# Substitutions in a minibinder against a PRC-barrel domain-containing protein

The target was a PRC-barrel domain-containing protein from Sphingomonadales.

Target sequence: MSGPEAENPGDLIASDRVEGTAVYNRAGDRLGHISNFMVDKRSGQVRYAVLSFGGFLGLGNDRYPLPWSILNYNKDKGGYVVDLDREKLDEAPRHLPGVQPDYDEAYGRSVFSYYGLIYPW

Starting minibinder sequence: SLSEKDLIYYAKQLARQFKRAKTEARRRQIANAMYDLYIKEAGYTVDELIEMLKEYLSSEKLEYLREYIKSLQ

The two are predicted to dock like this:
């Protein structure tokens, strides 16, 4: 049993256990890993998990904000599974690791809409 | 990989961030990313980068970028 959910089976998980955890597509291919969360400063609610995937030589991997609700932990893989393919990620909202956009309401609406979700805040 | 689609996507995003930047430090951060991506990784000349950005940025901002990015070379 490995990964953050296996180490913390209760209702809570340490953030440093989620960071670095692998992310897979439904076919079982490893896409990348969780770089960090974006947490609401007032409520403490996690709004996004940021996937580290792809990118350019010398610049590091790109950052893909994913709505937290689309990640599903898989105990057998020791990581998260998302129902996304390469083509979906090729068009996804993303940013360079050193040049993070403002995570304002307009950006959040665009990210959630891309994944077919209503922005709930 | 450095697809043309990716380079167009980032040109739009970085230009938007540059227009909205409120500090000199943020402007330099964005310009450094443009230099790294287009000049160093994608092999553009400064003139080619500026020509691509004309669609998104004012002449004042383009001149700033030209001068700053030339100073990095």

All structures and binding outcomes described here were predicted by computation, and none was measured.

## Round 1: p.Ser1Glu

Ser1, in the binder's N-terminal loop, only grazed the target's Phe56. With p.Ser1Glu, the complex was predicted to be about as stable as before. Glutamate made equally marginal contact, which probably explains why its charge mattered little. The starting design remained the reference, the best design so far.

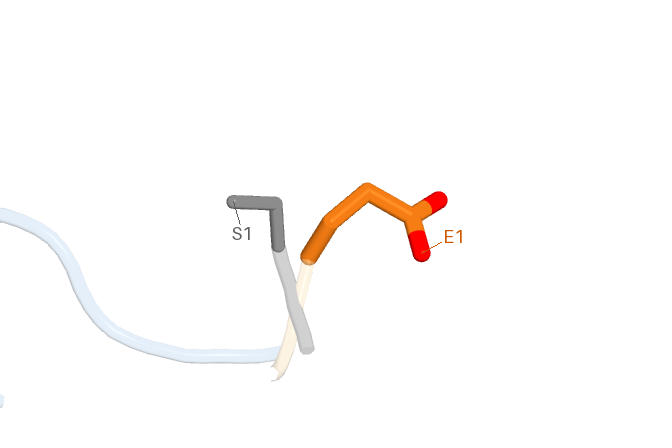
Close-up of p.Ser1Glu, with the old side chain gray and the new one orange; target residues, otherwise blue, are too distant to be drawn. Here and below, any dashes link polar atoms that lie close in one sampled model; some don't hold up in repeat predictions, and the text doesn't count them.

## Round 2: p.Leu2Ile/p.Leu37Phe/p.Glu41Val

The binder's loop residue Leu2 rested on the target's Phe56, while in helix 2, Leu37 touched target Phe56 and Leu59, and Glu41 touched Leu59. Together, the substitutions boosted predicted affinity, and all three entered the reference.

Ile2 stayed on Phe56, Phe37 additionally reached target Leu96, and Val41 skimmed the target loop from Phe56 to Leu59. An aromatic ring plausibly spanned this hydrophobic patch more fully, although the round could not apportion credit.

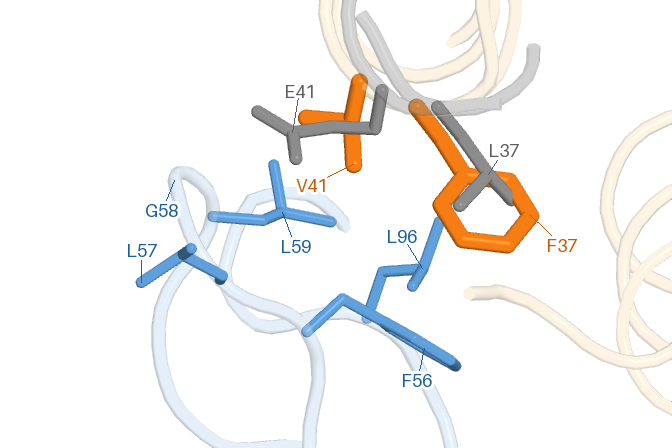
Close-up of p.Leu37Phe/p.Glu41Val with target residues Phe56 to Leu59 and Leu96.

## Round 3: p.Tyr9Phe/p.Leu14Met/p.Val41Glu

In binder helix 1, Tyr9 lay against the target's Arg94 and hydrogen-bonded to its backbone, and Leu14 brushed target Leu96 and Val99. Val41 lightly touched the target's Phe56 loop. The variant looked like a far worse binder in prediction than the reference, which was retained.

Phe9 kept the packing but not the hydrogen bond, Met14 settled against Val99, and Glu41 met target Leu59. The missing hydroxyl and the return of a charge beside hydrophobic residues were both plausible costs, and methionine could not be excluded.

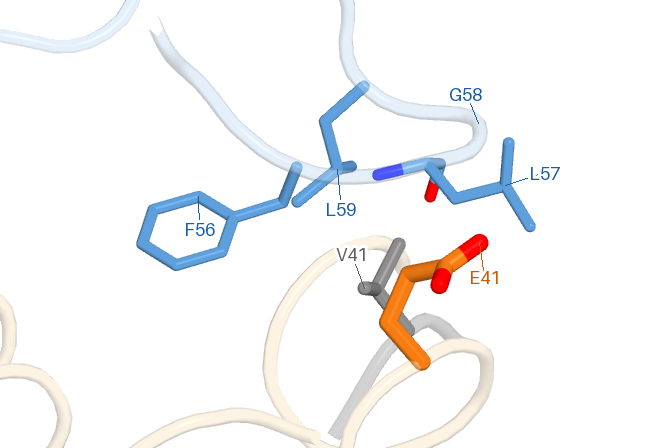
Close-up of p.Val41Glu with target residues Phe56 to Leu59.

## Round 4: p.Asp6Glu/p.Gln13Leu/p.Asp36Lys

In helix 1, Asp6 touched target Phe56 and formed a salt bridge with Arg94, while Gln13 hydrogen-bonded to the Arg94 backbone and lay against target His95. Asp36, in helix 2, grazed target Leu59. With these substitutions, the modelled complex was less stable, and they were discarded.

Glu6 and Leu13 preserved the packing but lost the polar links to Arg94, and Lys36 leaned on Leu59. Binder Tyr10 and Gln17 also lost packing against target Arg94 and Pro101, respectively. A looser hold on Arg94 was a likely cause, though no substitution was isolated.

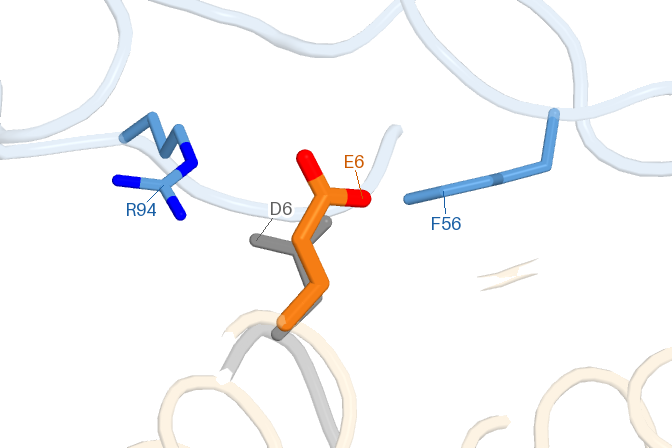
Close-up of p.Asp6Glu with the target's Phe56 and Arg94.

## Round 5: p.Met52Leu

Met52, in binder helix 3, had no persistent contact with the target. The p.Met52Leu substitution left predicted affinity essentially unchanged and was not adopted. Leucine likewise stayed clear of the target, so this conservative exchange presumably had little to affect.

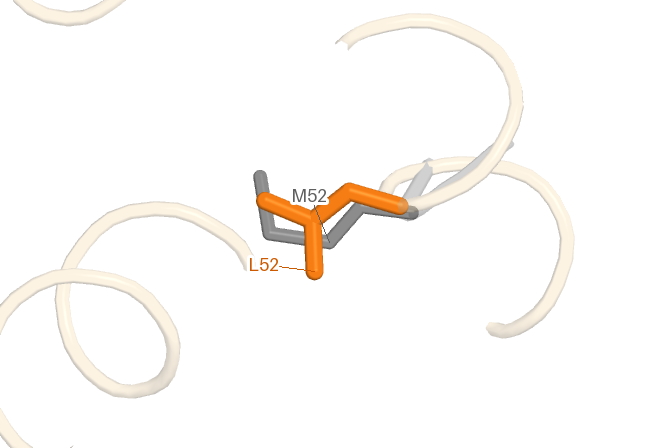
Close-up of p.Met52Leu, with no target residue near enough to be drawn.

## Round 6: p.Asp6Pro

Proline replaced the binder's Asp6, which contacted target Phe56 and paired with Arg94. The variant was predicted to be a far worse binder than the reference and was dropped. It could not be placed reliably on the target, leaving its contacts unknown. Proline lacks both the negative charge and a backbone amide hydrogen, so it may have disturbed helix 1 as well as removing the salt bridge.

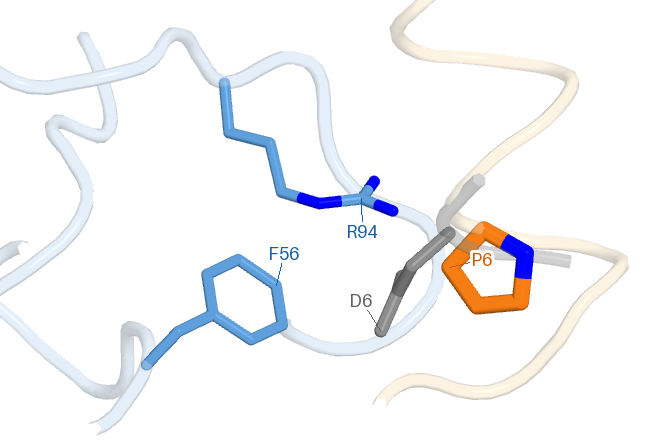
Close-up of p.Asp6Pro, laid onto the reference's pose, with the target's Phe56 and Arg94.

## Round 7: p.Tyr10Arg

Tyr10, in helix 1, nestled among the target's Phe56, Arg94, His95 and Leu96 and hydrogen-bonded to Asp62 and Arg94. Once the binder acquired p.Tyr10Arg, the computed complex was more stable, and this variant became the reference.

Arg10 kept the Phe56 contact and formed a salt bridge with Asp62, on a target strand. Binder Asp36 and Val41 gained packing against target Leu59 and Phe56, respectively, while Asp6 lost its Phe56 contact. The new charge pair apparently outweighed both the lost aromatic packing and the nearness of the positive Arg94.

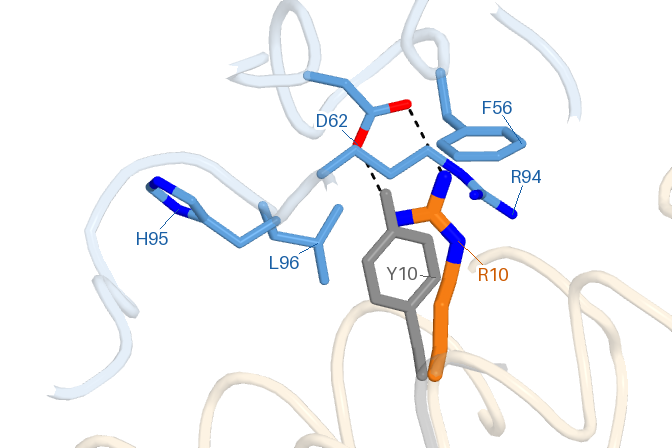
Close-up of p.Tyr10Arg with the target's Phe56, Asp62, Arg94, His95 and Leu96.

## Round 8: p.Asp36Phe

The binder's Asp36 now rested against target Leu59. The p.Asp36Phe substitution compromised predicted affinity and was not kept. Phe36 met the same leucine and found no further partner. A hydrophobic ring might have seemed suited to that neighbour, and the contacts did not explain the decline.

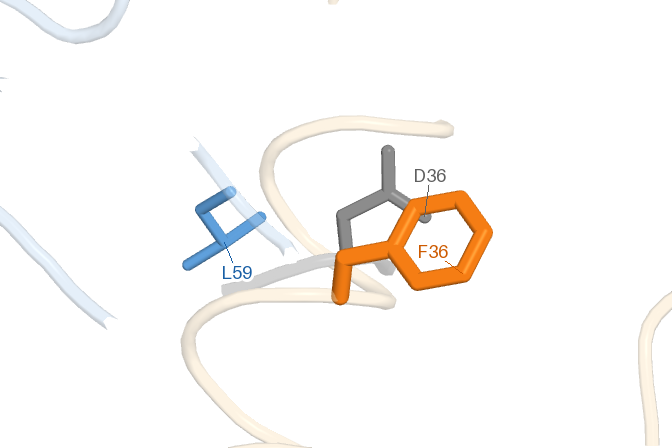
Close-up of p.Asp36Phe with the target's Leu59.

## Round 9: p.Ala33Tyr

Ala33, in helix 2, sat against the target's Val99. In prediction, the p.Ala33Tyr variant looked like a much poorer binder than the reference, which stood.

Tyr33 touched target Gly98 and Val99, and both it and binder Arg26 gained hydrogen bonds to the Gly98 backbone. However, binder Phe37 lost its packing against target Leu96, as did Val41 against Leu59. The bulky ring may have levered helix 2 away from the hydrophobic patch.

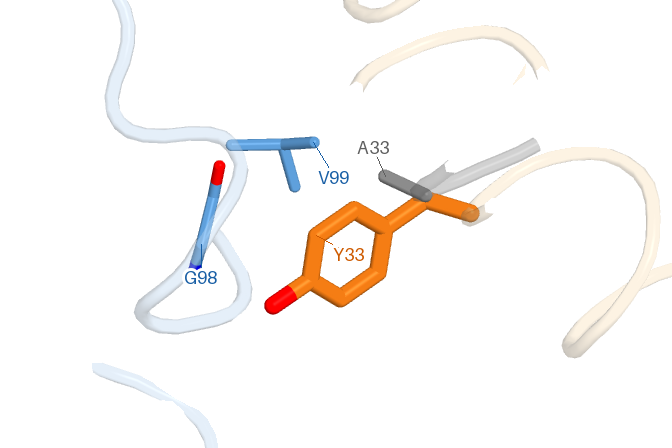
Close-up of p.Ala33Tyr with the target's Gly98 and Val99.

## Round 10: p.Gln17Trp

Gln17, in helix 1, contacted the target's Pro101. With p.Gln17Trp, the complex was predicted to be more stable, and the substitution was carried forward.

Trp17 spread across target His95, Val99, Gln100 and Pro101. Binder Arg10 also gained contact with target Leu96, binder Gln29 with Val99, and Arg26 formed a salt bridge with target Asp102. The broad indole probably covered a loop surface that glutamine was too small to occupy.

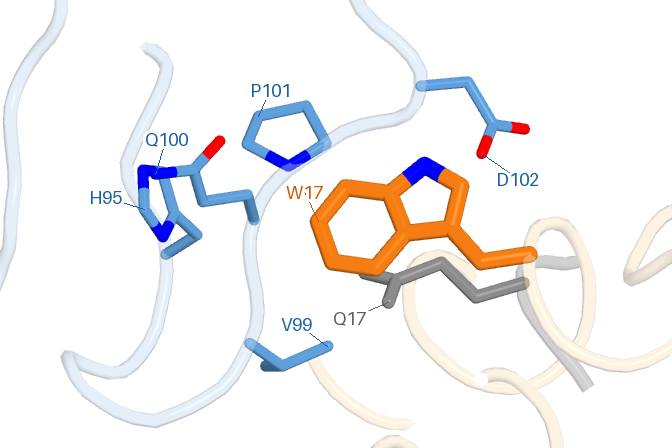
Close-up of p.Gln17Trp with target residues His95 and Val99 to Asp102.

## Round 11: p.Arg10Tyr/p.Trp17Arg/p.Asp36Asn

In the reference, Arg10 paired with target Asp62 and touched Phe56 and Leu96, Trp17 covered the loop around Val99, and Asp36 met Leu59. The combined substitutions severely compromised predicted affinity and were rejected.

Tyr10 recovered its earlier contacts in place of the salt bridge, Arg17 retained only Pro101, and Asn36 scarcely reached Leu59. Binder Asp6 regained target Phe56, but Leu14 lost Val99, and binder Arg20 lost its salt bridge to Asp102. Removing two individually favourable residues probably accounted for much of the decline.

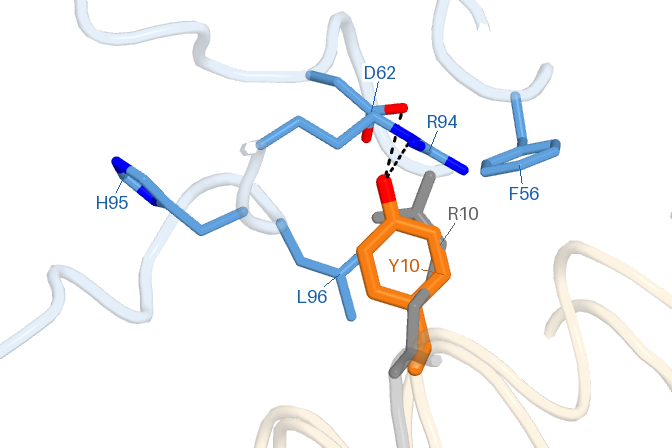
Close-up of p.Arg10Tyr with the target's Phe56, Asp62, Arg94, His95 and Leu96.

## Round 12: p.Tyr9Phe

The binder's Tyr9, which lay along target Arg94 and hydrogen-bonded to its backbone, was now changed alone. The variant was modelled as a worse binder than the reference and was set aside. Phe9 still touched Arg94 but could not make the bond, and binder Leu14 lost contact with target Val99. Since the side chains differ only by a hydroxyl, that group's hydrogen bond appeared to matter.

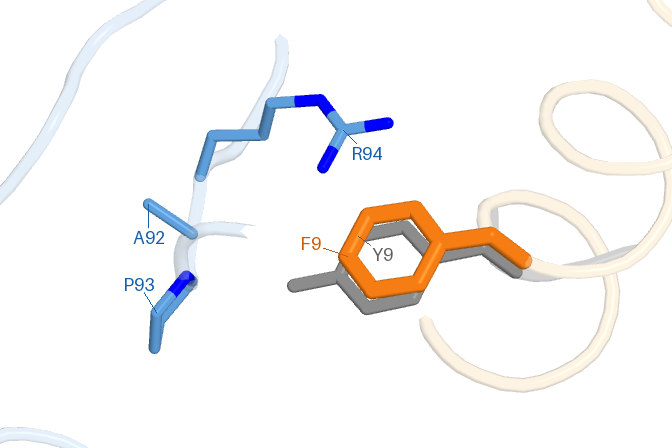
Close-up of p.Tyr9Phe with the target's Ala92, Pro93 and Arg94.

## Round 13: p.Arg26His

Arg26, in helix 2, hydrogen-bonded to the backbone of target Gln100 and paired with Asp102. With p.Arg26His, the predicted complex was less stable, so arginine stayed.

His26 kept the backbone bond but not the salt bridge. Binder Leu14 and Ala33 lost target Val99, and Trp17 traded target Gln100 for Tyr107. Meanwhile, Arg20 gained packing against target Asp104, and Gln29 bonded to the Gln100 backbone. Shorter and mostly neutral, histidine was probably a poor partner for Asp102.

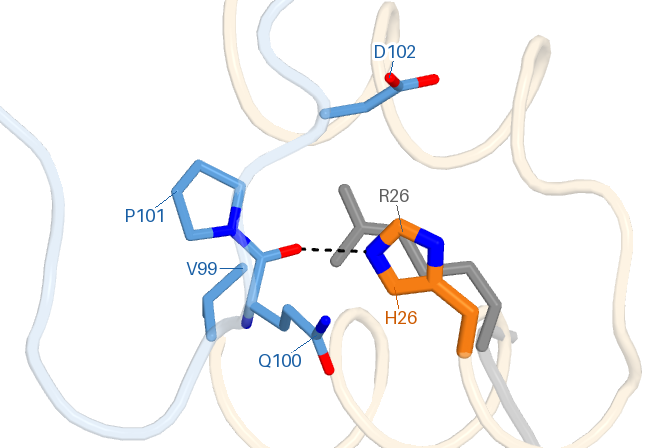
Close-up of p.Arg26His with target residues Val99 to Asp102.

## Round 14: p.Asp36Asn

The binder's Asp36, lying against target Leu59, was exchanged for its neutral amide. The substitution spared predicted affinity without improving it, and the reference was unchanged. Asn36 only brushed Leu59, and binder Arg20 lost its salt bridge to target Asp102. Neither that bridge nor the charge at position 36 therefore seemed essential.

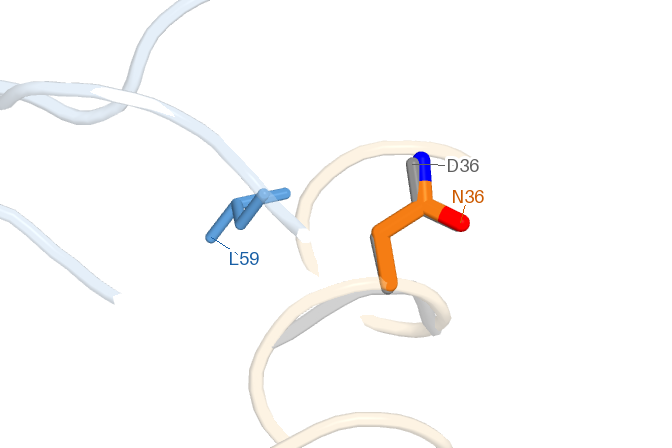
Close-up of p.Asp36Asn with the target's Leu59.

## Round 15: p.Arg26Lys

Lysine replaced the binder's Arg26, the partner of target Gln100 and Asp102. The variant looked like a weaker binder than the reference in prediction and was not retained.

Like histidine, Lys26 held the Gln100 backbone but missed Asp102. Binder Leu14 and Ala33 again lost target Val99, and Trp17 and Gln29 changed partners as in round 13. Positive charge alone thus seemed insufficient, perhaps because only arginine's branched guanidinium could engage the backbone and the carboxylate together.

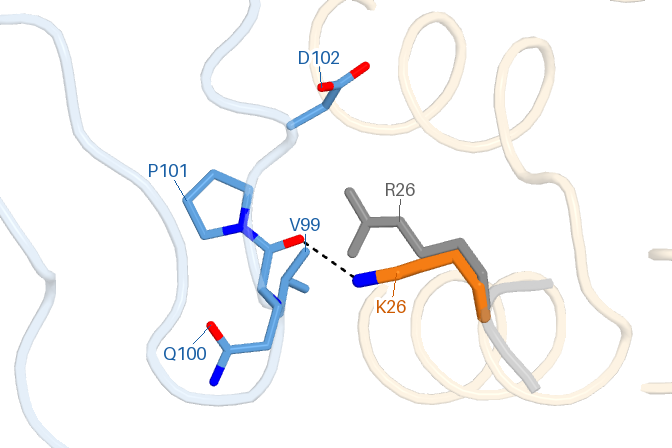
Close-up of p.Arg26Lys with target residues Val99 to Asp102.

## Round 16: p.Phe37Leu

The binder's Phe37 contacted target Phe56, Leu59 and Leu96. With the original leucine restored, the computed complex was less stable, and phenylalanine was kept.

Leu37 held Leu59 and Leu96 but not Phe56, while binder Arg10 and Gln13 lost packing against target Leu96 and His95, respectively. This isolated reversion suggested that the larger ring filled the patch better and had contributed to the gain in round 2.

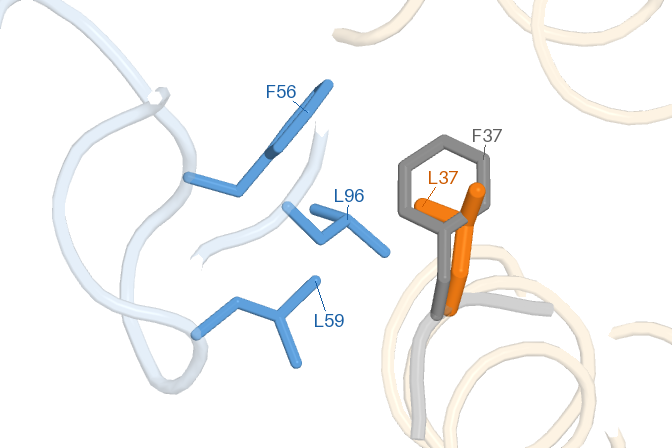
Close-up of p.Phe37Leu with the target's Phe56, Leu59 and Leu96.

## The final design: p.Leu2Ile/p.Tyr10Arg/p.Gln17Trp/p.Leu37Phe/p.Glu41Val

The best design overall was the reference established in round 10. It was predicted to bind far better than the starting design, with a confidently modelled interface.

Final sequence: SISEKDLIYRAKQLARWFKRAKTEARRRQIANAMYDFYIKVAGYTVDELIEMLKEYLSSEKLEYLREYIKSLQ

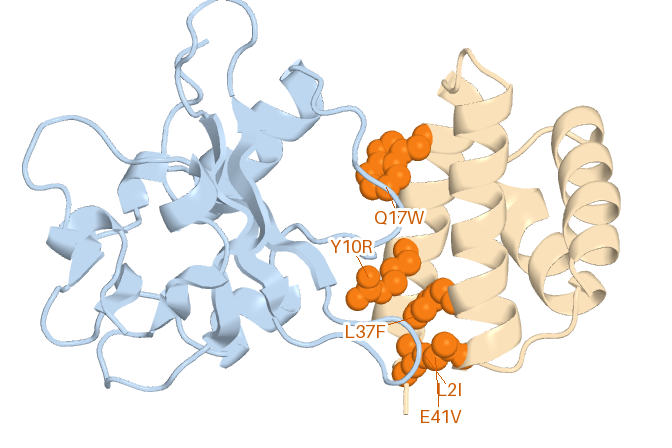
The whole final complex, with the target pale blue, the binder pale orange and the side chains that differ from the start as orange spheres.

## What the predictions favoured

Along binder helix 1, the predictions favoured Arg10 opposite target Asp62, a broad aromatic such as Trp17 over the target's His95 to Pro101 loop, and the Tyr9 hydroxyl at the Arg94 backbone. Binder Asp6 and Gln13 also made polar links to Arg94, although their contributions were less cleanly isolated. Binder Lys5 paired with target Glu91, and Arg20 with target Asp102 and Asp104, but neither was varied.

Along helix 2, they favoured arginine at position 26, a small residue at 33 and phenylalanine at 37, against target Phe56, Leu59 and Leu96. Binder Ile2 and Val41 bordered that hydrophobic patch, with no individual benefit established.

The predictions disfavoured proline at binder position 6, phenylalanine at 9, histidine or lysine at 26, and bulky aromatics at 33 or 36, and were indifferent to the substitutions tried at 1 and 52. Added bulk was thus favoured where it extended coverage of the target's loops without displacing neighbouring hydrophobic contacts.